# Mutating a minibinder against a DUF4180 protein

The target is a DUF4180 domain-containing protein from Eubacteriales.

Target sequence: MKHKILESKDKTKVVRIEDESIVISDEQSFLDLFMTIAYETGENKFIISKDNLTEEFFHLSNKIAGNILQKLINYKMKLAIIGDFSNHESNALNAFIYECNQGNDIFFVESEIEALNRLSNS

Starting binder: SLEEARRTARLIPLLNDFLEELRTVPSERRRARFAAVFLLQSGDDITPSVRGEVVSRLREVINEN

Co-folded model of the target and the binder:
């Protein structure tokens, strides 16, 4: 899969996944992707585009986002998702994004620079 | 010790969850790779007293066809 290694000023290495064919739709596709790239790179901090997630990820009632967050925690992995997260109509989704961004495991950000900064501090 | 018992109690559901996920991976080579990542990332949660059993259970699932 297409990816590049980014390095912050404090020498934190992060894997930026740049493959538009990658789709994360559930816990299974999460496992397949992130365990594979973790093995290949030796890294546990990743950046993807919002476009790599199915729309179902953002429908919290189906539990996909919550289950993926739990897997990130369980497997000691960190994830930043680059996209436009402003102006969501769902109050529940906005609260979930806010709470994740206050934590240390999954971040919803608008730029690669911000993603790298958040992951280097996690 | 009591702390080792607590760490083991937290580990067991995580390990069982991971083993179920691992069984869904169709290639023995990929299962071995995923198990290696689990050991590297979760090693702090695995006390020395249970590490042998954890490795043994991982090996069993890796070798399932």
């Amino acid at each position: 899969m297409k990816h590049k290694i980014l390095e912050s000023k404090d020498k934190t290495k992060v894997v930026r996944i740049e493959d538009e064919s990658i789709v994360i739709s559930d816990e299974q596709s999460f496992l397949d992707l992130f365990m594979t790239i973790a093995y290949e790179t030796g890294e546990n901090k990743f950046i993807i585009s919002k476009d790599n997630l199915t729309e179902e990820f953002f429908h919290l009632s189906n539990k996909i986002a919550g289950n993926i967050l739990q897997k990130l925690i369980n497997y000691k992995m960190k994830l930043a998702i680059i996209g436009d997260f402003s102006n969501h109509e769902s109050n529940a989704l906005n609260a979930f994004i806010y709470e994740c961004n206050q934590g240390n495991d999954i971040f919803f950000v608008e730029s690669e620079i911000e993603a790298l900064n958040r992951l280097s501090n996690s | 010790s009591l702390e080792e018992a607590r760490r083991t109690a937290r580990l067991i559901p995580l390990l069982n969850d991971f083993l179920e996920e691992l069984r869904t991976v169709p290639s023995e080579r990929r299962r071995a790779r995923f198990a290696a990542v689990f050991l590297l990332q979760s090693g702090d949660d695995i006390t020395p007293s249970v590490r042998g059993e954890v490795v043994s259970r991982l090996r069993e699932v890796i070798n399932e066809n």

All structures and outcomes described here are computed predictions, not laboratory measurements.

## Step 1: R33->F

Binder R33, on helix 2, lies against target Y39. With phenylalanine in its place, predicted affinity decreases sharply. No reliable bound arrangement emerges, so contacts cannot explain the loss. Two aromatic rings might seem a natural pair, but this position may need a polar tip.

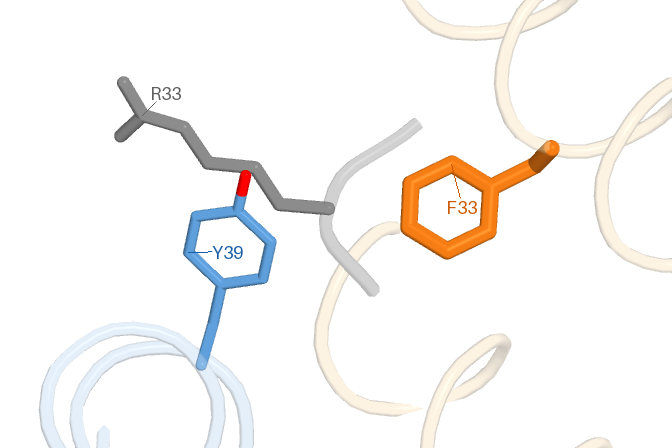
R33->F overlaid on the earlier pose near target Y39, with the old side chain gray, the new one orange and target residues blue. Here and below, any dashes link polar atoms that lie close in one sampled model; the description keeps to bonds found in a majority of the models.

## Step 2: V37->K + S42->E

On helix 2, V37 nestles against target M35, A38 and Y39, while S42 grazes target K76. The pair is computed to be strongly unfavorable, and the binder's placement becomes uncertain. Burying lysine's charge in a hydrophobic patch is a plausible cause, though neither mutation is tested alone.

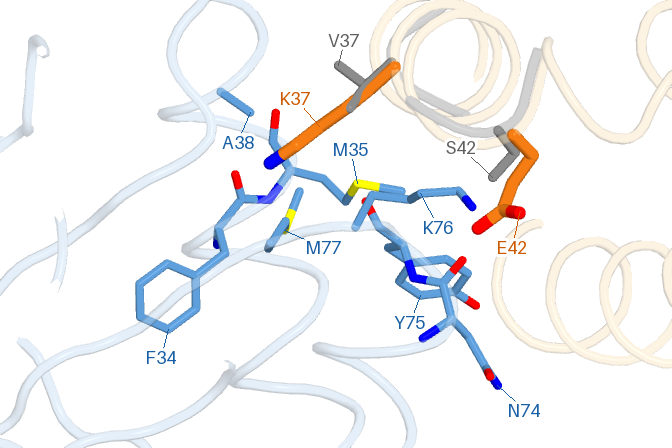
V37->K + S42->E overlaid on the earlier pose, with target residues including M35, A38 and K76.

## Step 3: E21->Y

Binder E21, on helix 1, touches target L31 and forms a salt bridge with target K71. Computed binding goes up substantially with tyrosine, making this the best design so far.

Y21 rests on target L31 and M35 and hydrogen-bonds to target D32. Binder D17 gains a hydrogen bond to target Y75, while binder R30 and F34 lose their links to target D32 and L31, respectively. Tyrosine probably suits this spot because it can both cover hydrophobic surface and donate a hydrogen bond to the adjacent acid.

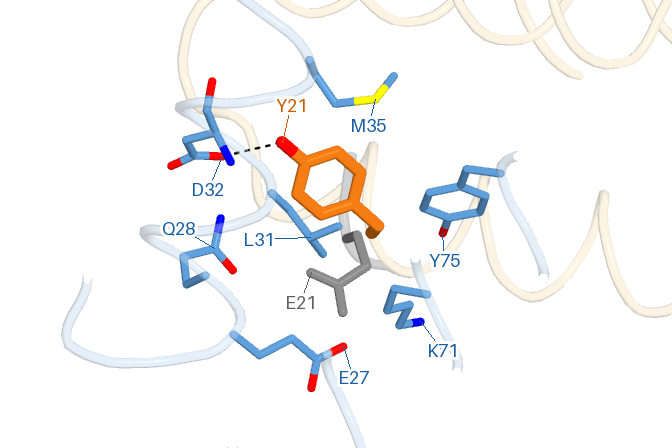
E21->Y among target residues including L31, D32, M35 and K71.

## Step 4: F34->Y

Binder F34, on helix 2, sits against target M35 and T36. Adding a hydroxyl leaves predicted affinity about the same, so phenylalanine stays. Y34 keeps both contacts and hydrogen-bonds to target T36 and the backbone of target D32, and binder R30 regains its salt bridge. The new bonds may only repay the cost of displacing water.

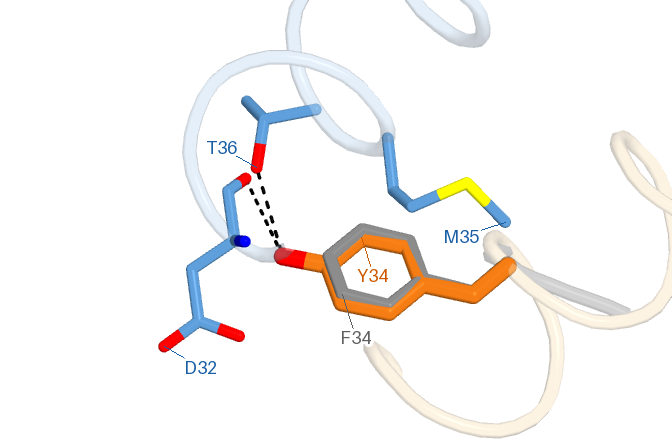
F34->Y beside target D32, M35 and T36.

## Step 5: D17->Q + R33->I

Binder D17, on helix 1, makes a salt bridge with target K71 and a hydrogen bond to target Y75; binder R33 leans on target Y39. Together the mutations are expected to reduce affinity greatly. The complex cannot be modelled with confidence, and either substitution could be responsible.

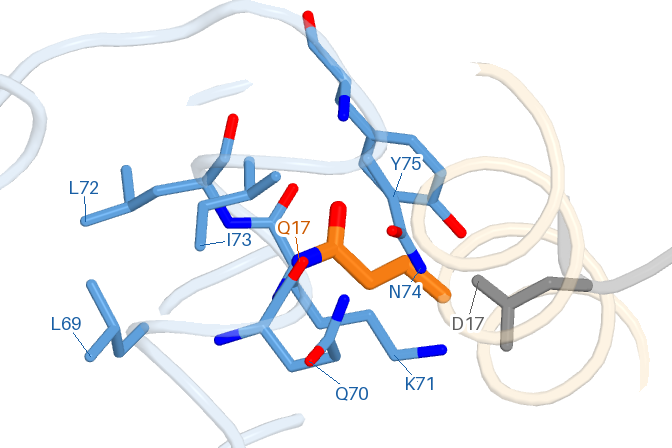
D17->Q overlaid on the earlier pose, with target residues including K71, N74 and Y75.

## Step 6: D45->E

Binder D45, on helix 2, pairs its charge with target K76. Computed binding holds steady with the longer acid, which is not kept. The salt bridge survives, and binder R30 picks up a hydrogen bond to target T36. Either acid apparently reaches the flexible lysine.

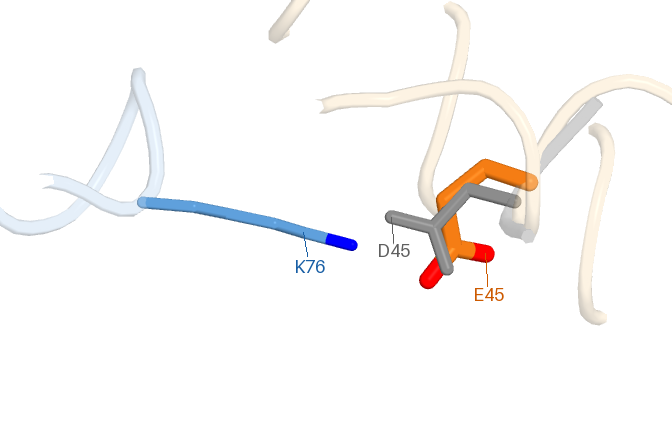
D45->E next to target K76.

## Step 7: Y21->H

Binder Y21 covers target L31 and M35 and hydrogen-bonds to target D32. Histidine is far inferior by the score. It retains the L31 and D32 contacts but misses M35. Elsewhere, binder F38 meets target Y75 and binder Q41 leaves target N44. The smaller, more polar ring probably covers the hydrophobic patch less well.

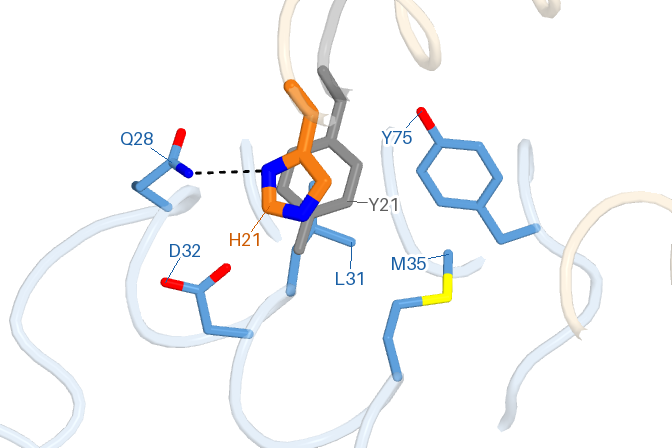
Y21->H with target Q28, L31, D32, M35 and Y75.

## Step 8: D17->Y

This mutation changes only binder D17, the partner of target K71 and Y75. Predicted affinity decreases steeply, and no dependable binding geometry is found. Losing the negative charge beside the lysine may be the problem, although the ring's bulk could also interfere.

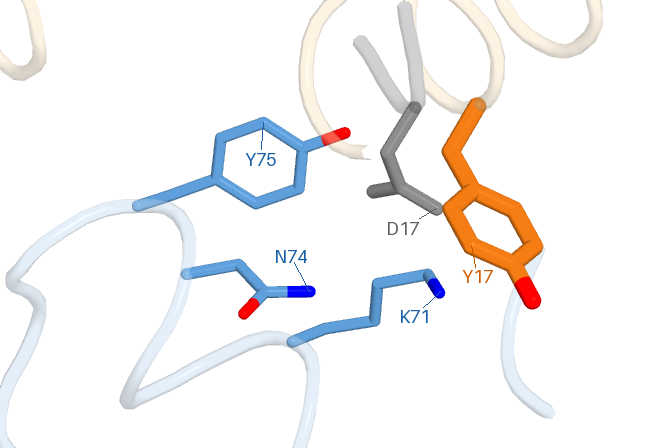
D17->Y near target K71, N74 and Y75.

## Step 9: R30->Y + F34->I

On helix 2, R30 only brushes target D32 and T36, while F34 presses on target M35 and T36. Computed binding goes down sharply. With no trustworthy model of the complex, the contacts offer no explanation, and the two effects cannot be separated here.

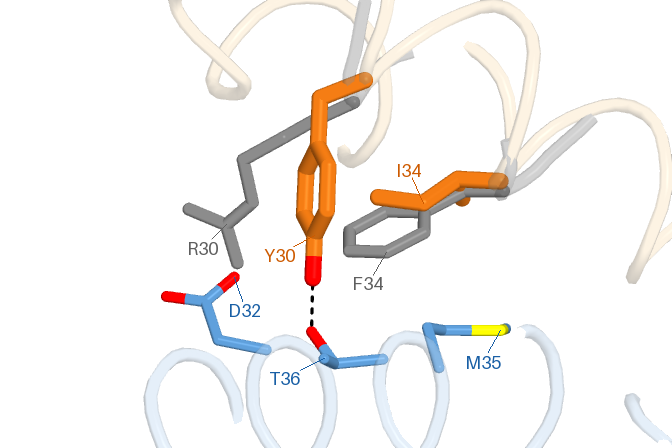
R30->Y + F34->I with target D32, M35 and T36.

## Step 10: L14->V + R33->Q

Binder L14, on helix 1, touches target N74, and binder R33 touches target Y39. The combination is expected to enhance affinity, and both mutations join Y21 in the best design so far.

V14 contacts target N74 and Y75, and Q33 stays on target Y39. New hydrogen bonds link binder F18's backbone to target Y75 and binder R30 to target T36, while binder Y21 trades target M35 for Q28. The binder may settle a little differently, but neither mutation can take sole credit.

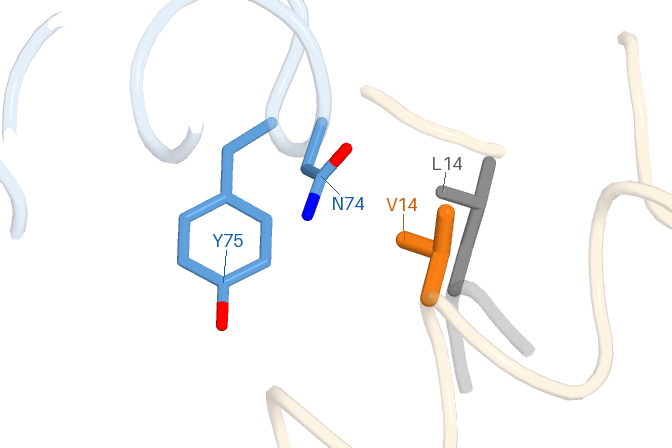
L14->V beside target N74 and Y75.

## Step 11: Q33->F

Binder Q33 now occupies the spot against target Y39. Phenylalanine is computed to be highly unfavorable, leaving the bound arrangement unresolved. The match with step 1 suggests that the trouble comes from the hydrophobic ring more than from losing arginine's charge.

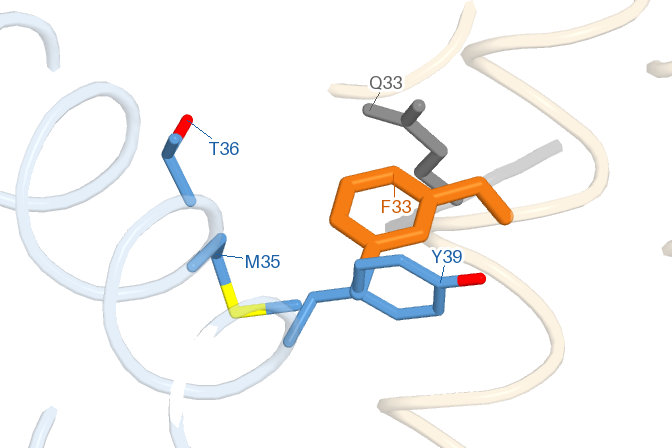
Q33->F near target M35, T36 and Y39.

## Step 12: D45->E

Binder D45 still forms its salt bridge with target K76 in the updated design. Glutamate is about level by the score, and aspartate stays. E45 makes the same bridge, again suggesting that the acid's length matters little.

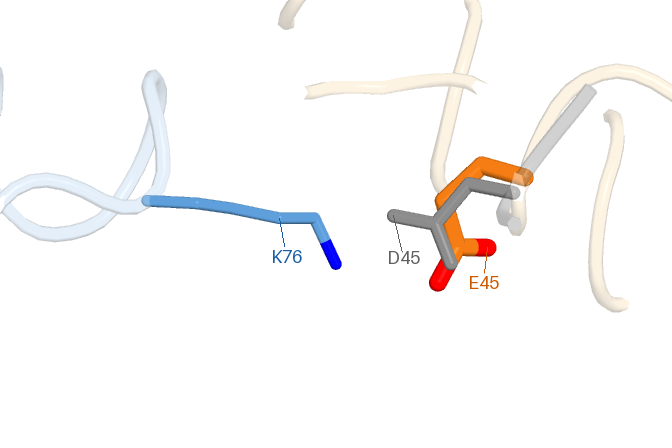
D45->E alongside target K76.

## Step 13: T24->S + F38->V

Binder T24, on helix 1, hydrogen-bonds to target Q28, and binder F38, on helix 2, skims target M35. Predicted affinity decreases with the two smaller residues. S24 keeps the hydrogen bond and V38 rests on target M35, so the contacts do not explain the drop. Lost bulk at either position might loosen the binder's own packing.

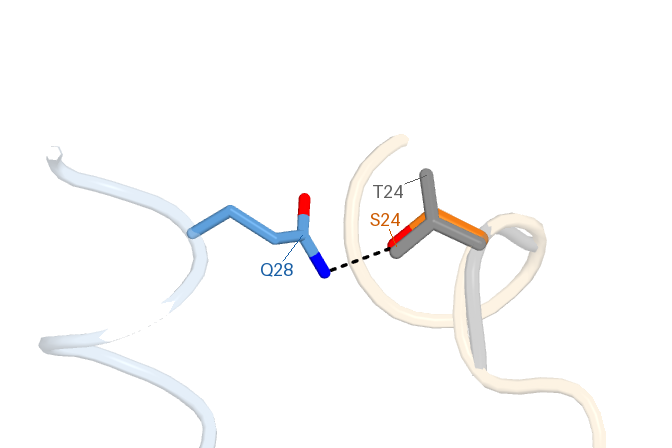
T24->S next to target Q28.

## Step 14: F34->I

Binder F34, which spans target M35 and T36, now becomes isoleucine without an accompanying mutation. Computed binding goes down. I34 reaches only target M35, and binder Y21 loses a hydrogen bond to the backbone of target D32. Since tyrosine is tolerated here, a broad ring seems to fit better than a short, branched chain.

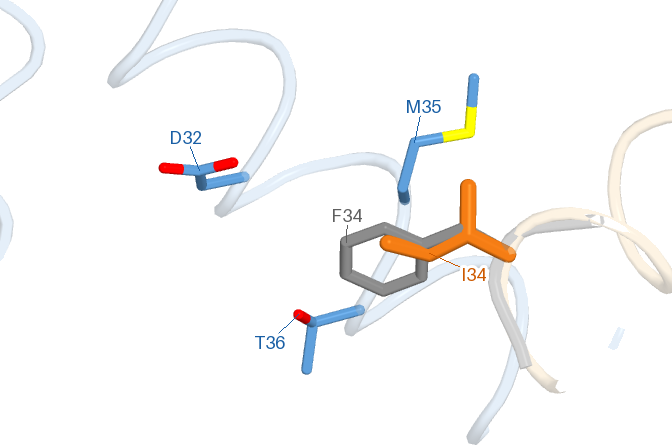
F34->I with target D32, M35 and T36.

## Step 15: Q33->E

Binder Q33, against target Y39, becomes an acid of similar shape. Predicted affinity is essentially unchanged, and glutamine stays. E33 holds the same contact, though binder Y21 slips off target Q28. Positive, neutral and negative side chains all appear acceptable at binder position 33 when they are polar and flexible.

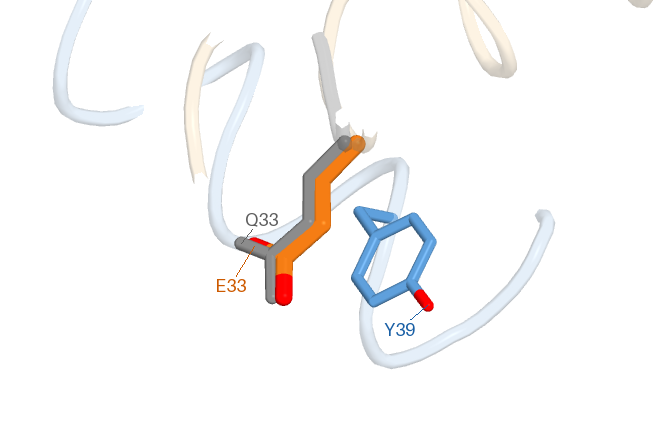
Q33->E beside target Y39.

## Step 16: R30->K

Binder R30 donates a hydrogen bond to target T36. Lysine is computed to be roughly neutral and is not carried forward. K30 finds no lasting partner on the target, while binder Y21 returns to target M35. The hydrogen bond may be worth little, or the regained packing may offset its loss.

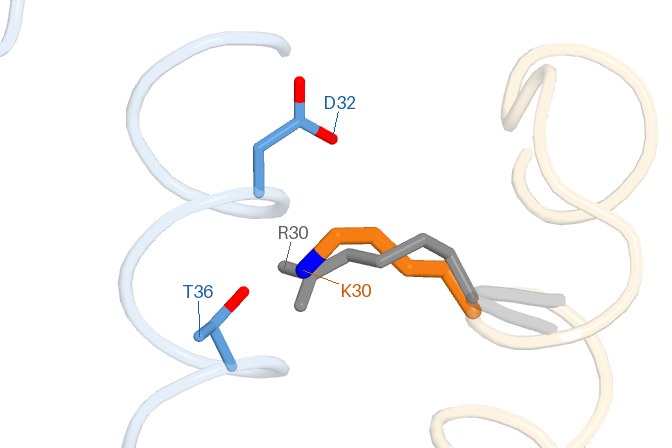
R30->K near target D32 and T36.

## Step 17: L40->R

Binder L40, on helix 2, has no consistent contact with the target. Predicted affinity increases with arginine, which enters the best design so far.

R40 lies against target G42 and hydrogen-bonds to the backbone of target A38 and E43. Binder Q41 gains bonds to the backbone of target Y75 and K76. Meanwhile, binder F18 loses its backbone bond to target Y75, and binder Y21 loses contact with target Q28 and the D32 backbone. Arginine's reach and hydrogen-bond donors probably suit the carbonyls exposed where the target's helix gives way to a loop.

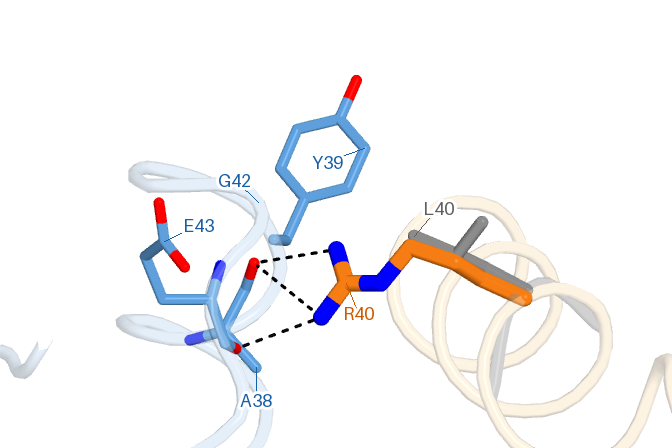
L40->R with target A38, Y39, G42 and E43.

## Step 18: Q33->I

Binder Q33 still rests on target Y39. Isoleucine is expected to reduce affinity severely. I33 hardly reaches that ring, and binder V14, Y21 and R30 lose links to target Y75, D32 and T36, respectively, despite added contacts from binder D17 and T24. A branched, nonpolar residue here seems to unsettle the wider interface.

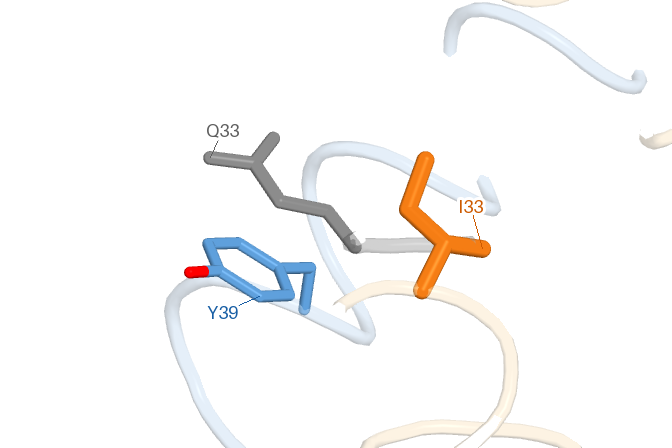
Q33->I next to target Y39.

## The best design

The best design overall comes from step 17 and carries L14->V + E21->Y + R33->Q + L40->R. It is far superior to the starting binder by the score, and its interface is predicted with confidence.

Final sequence: SLEEARRTARLIPVLNDFLEYLRTVPSERRRAQFAAVFLRQSGDDITPSVRGEVVSRLREVINEN

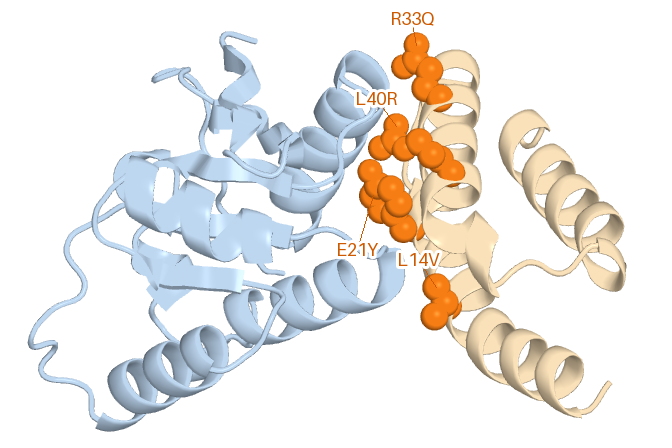
The final complex, with the target pale blue, the binder pale orange and side chains that differ from the start as orange spheres.

## What this target wants from a binder

The predictions favor a hydrophobic center around target M35, covered by binder F18, Y21, F34 and V37. Tyrosine is the best residue tried at binder position 21, where it also bonds to target D32, and position 34 prefers an aromatic ring. Binder V14, F18 and F38 add nonpolar contacts with target Y75.

Around that center, they favor polar binder residues: aspartate at 17 for target K71 and Y75, a flexible polar chain at 33 against target Y39, and arginine at 40 to reach the target's backbone. Either acid serves at 45 opposite target K76, and either arginine or lysine at 30.

On the binder, they argue against phenylalanine or isoleucine at 33, histidine at 21, tyrosine at 17 and isoleucine at 34. Adding charges at 37 and 42, or shrinking 24 and 38, is also computed to be unfavorable, though these are tested only as pairs.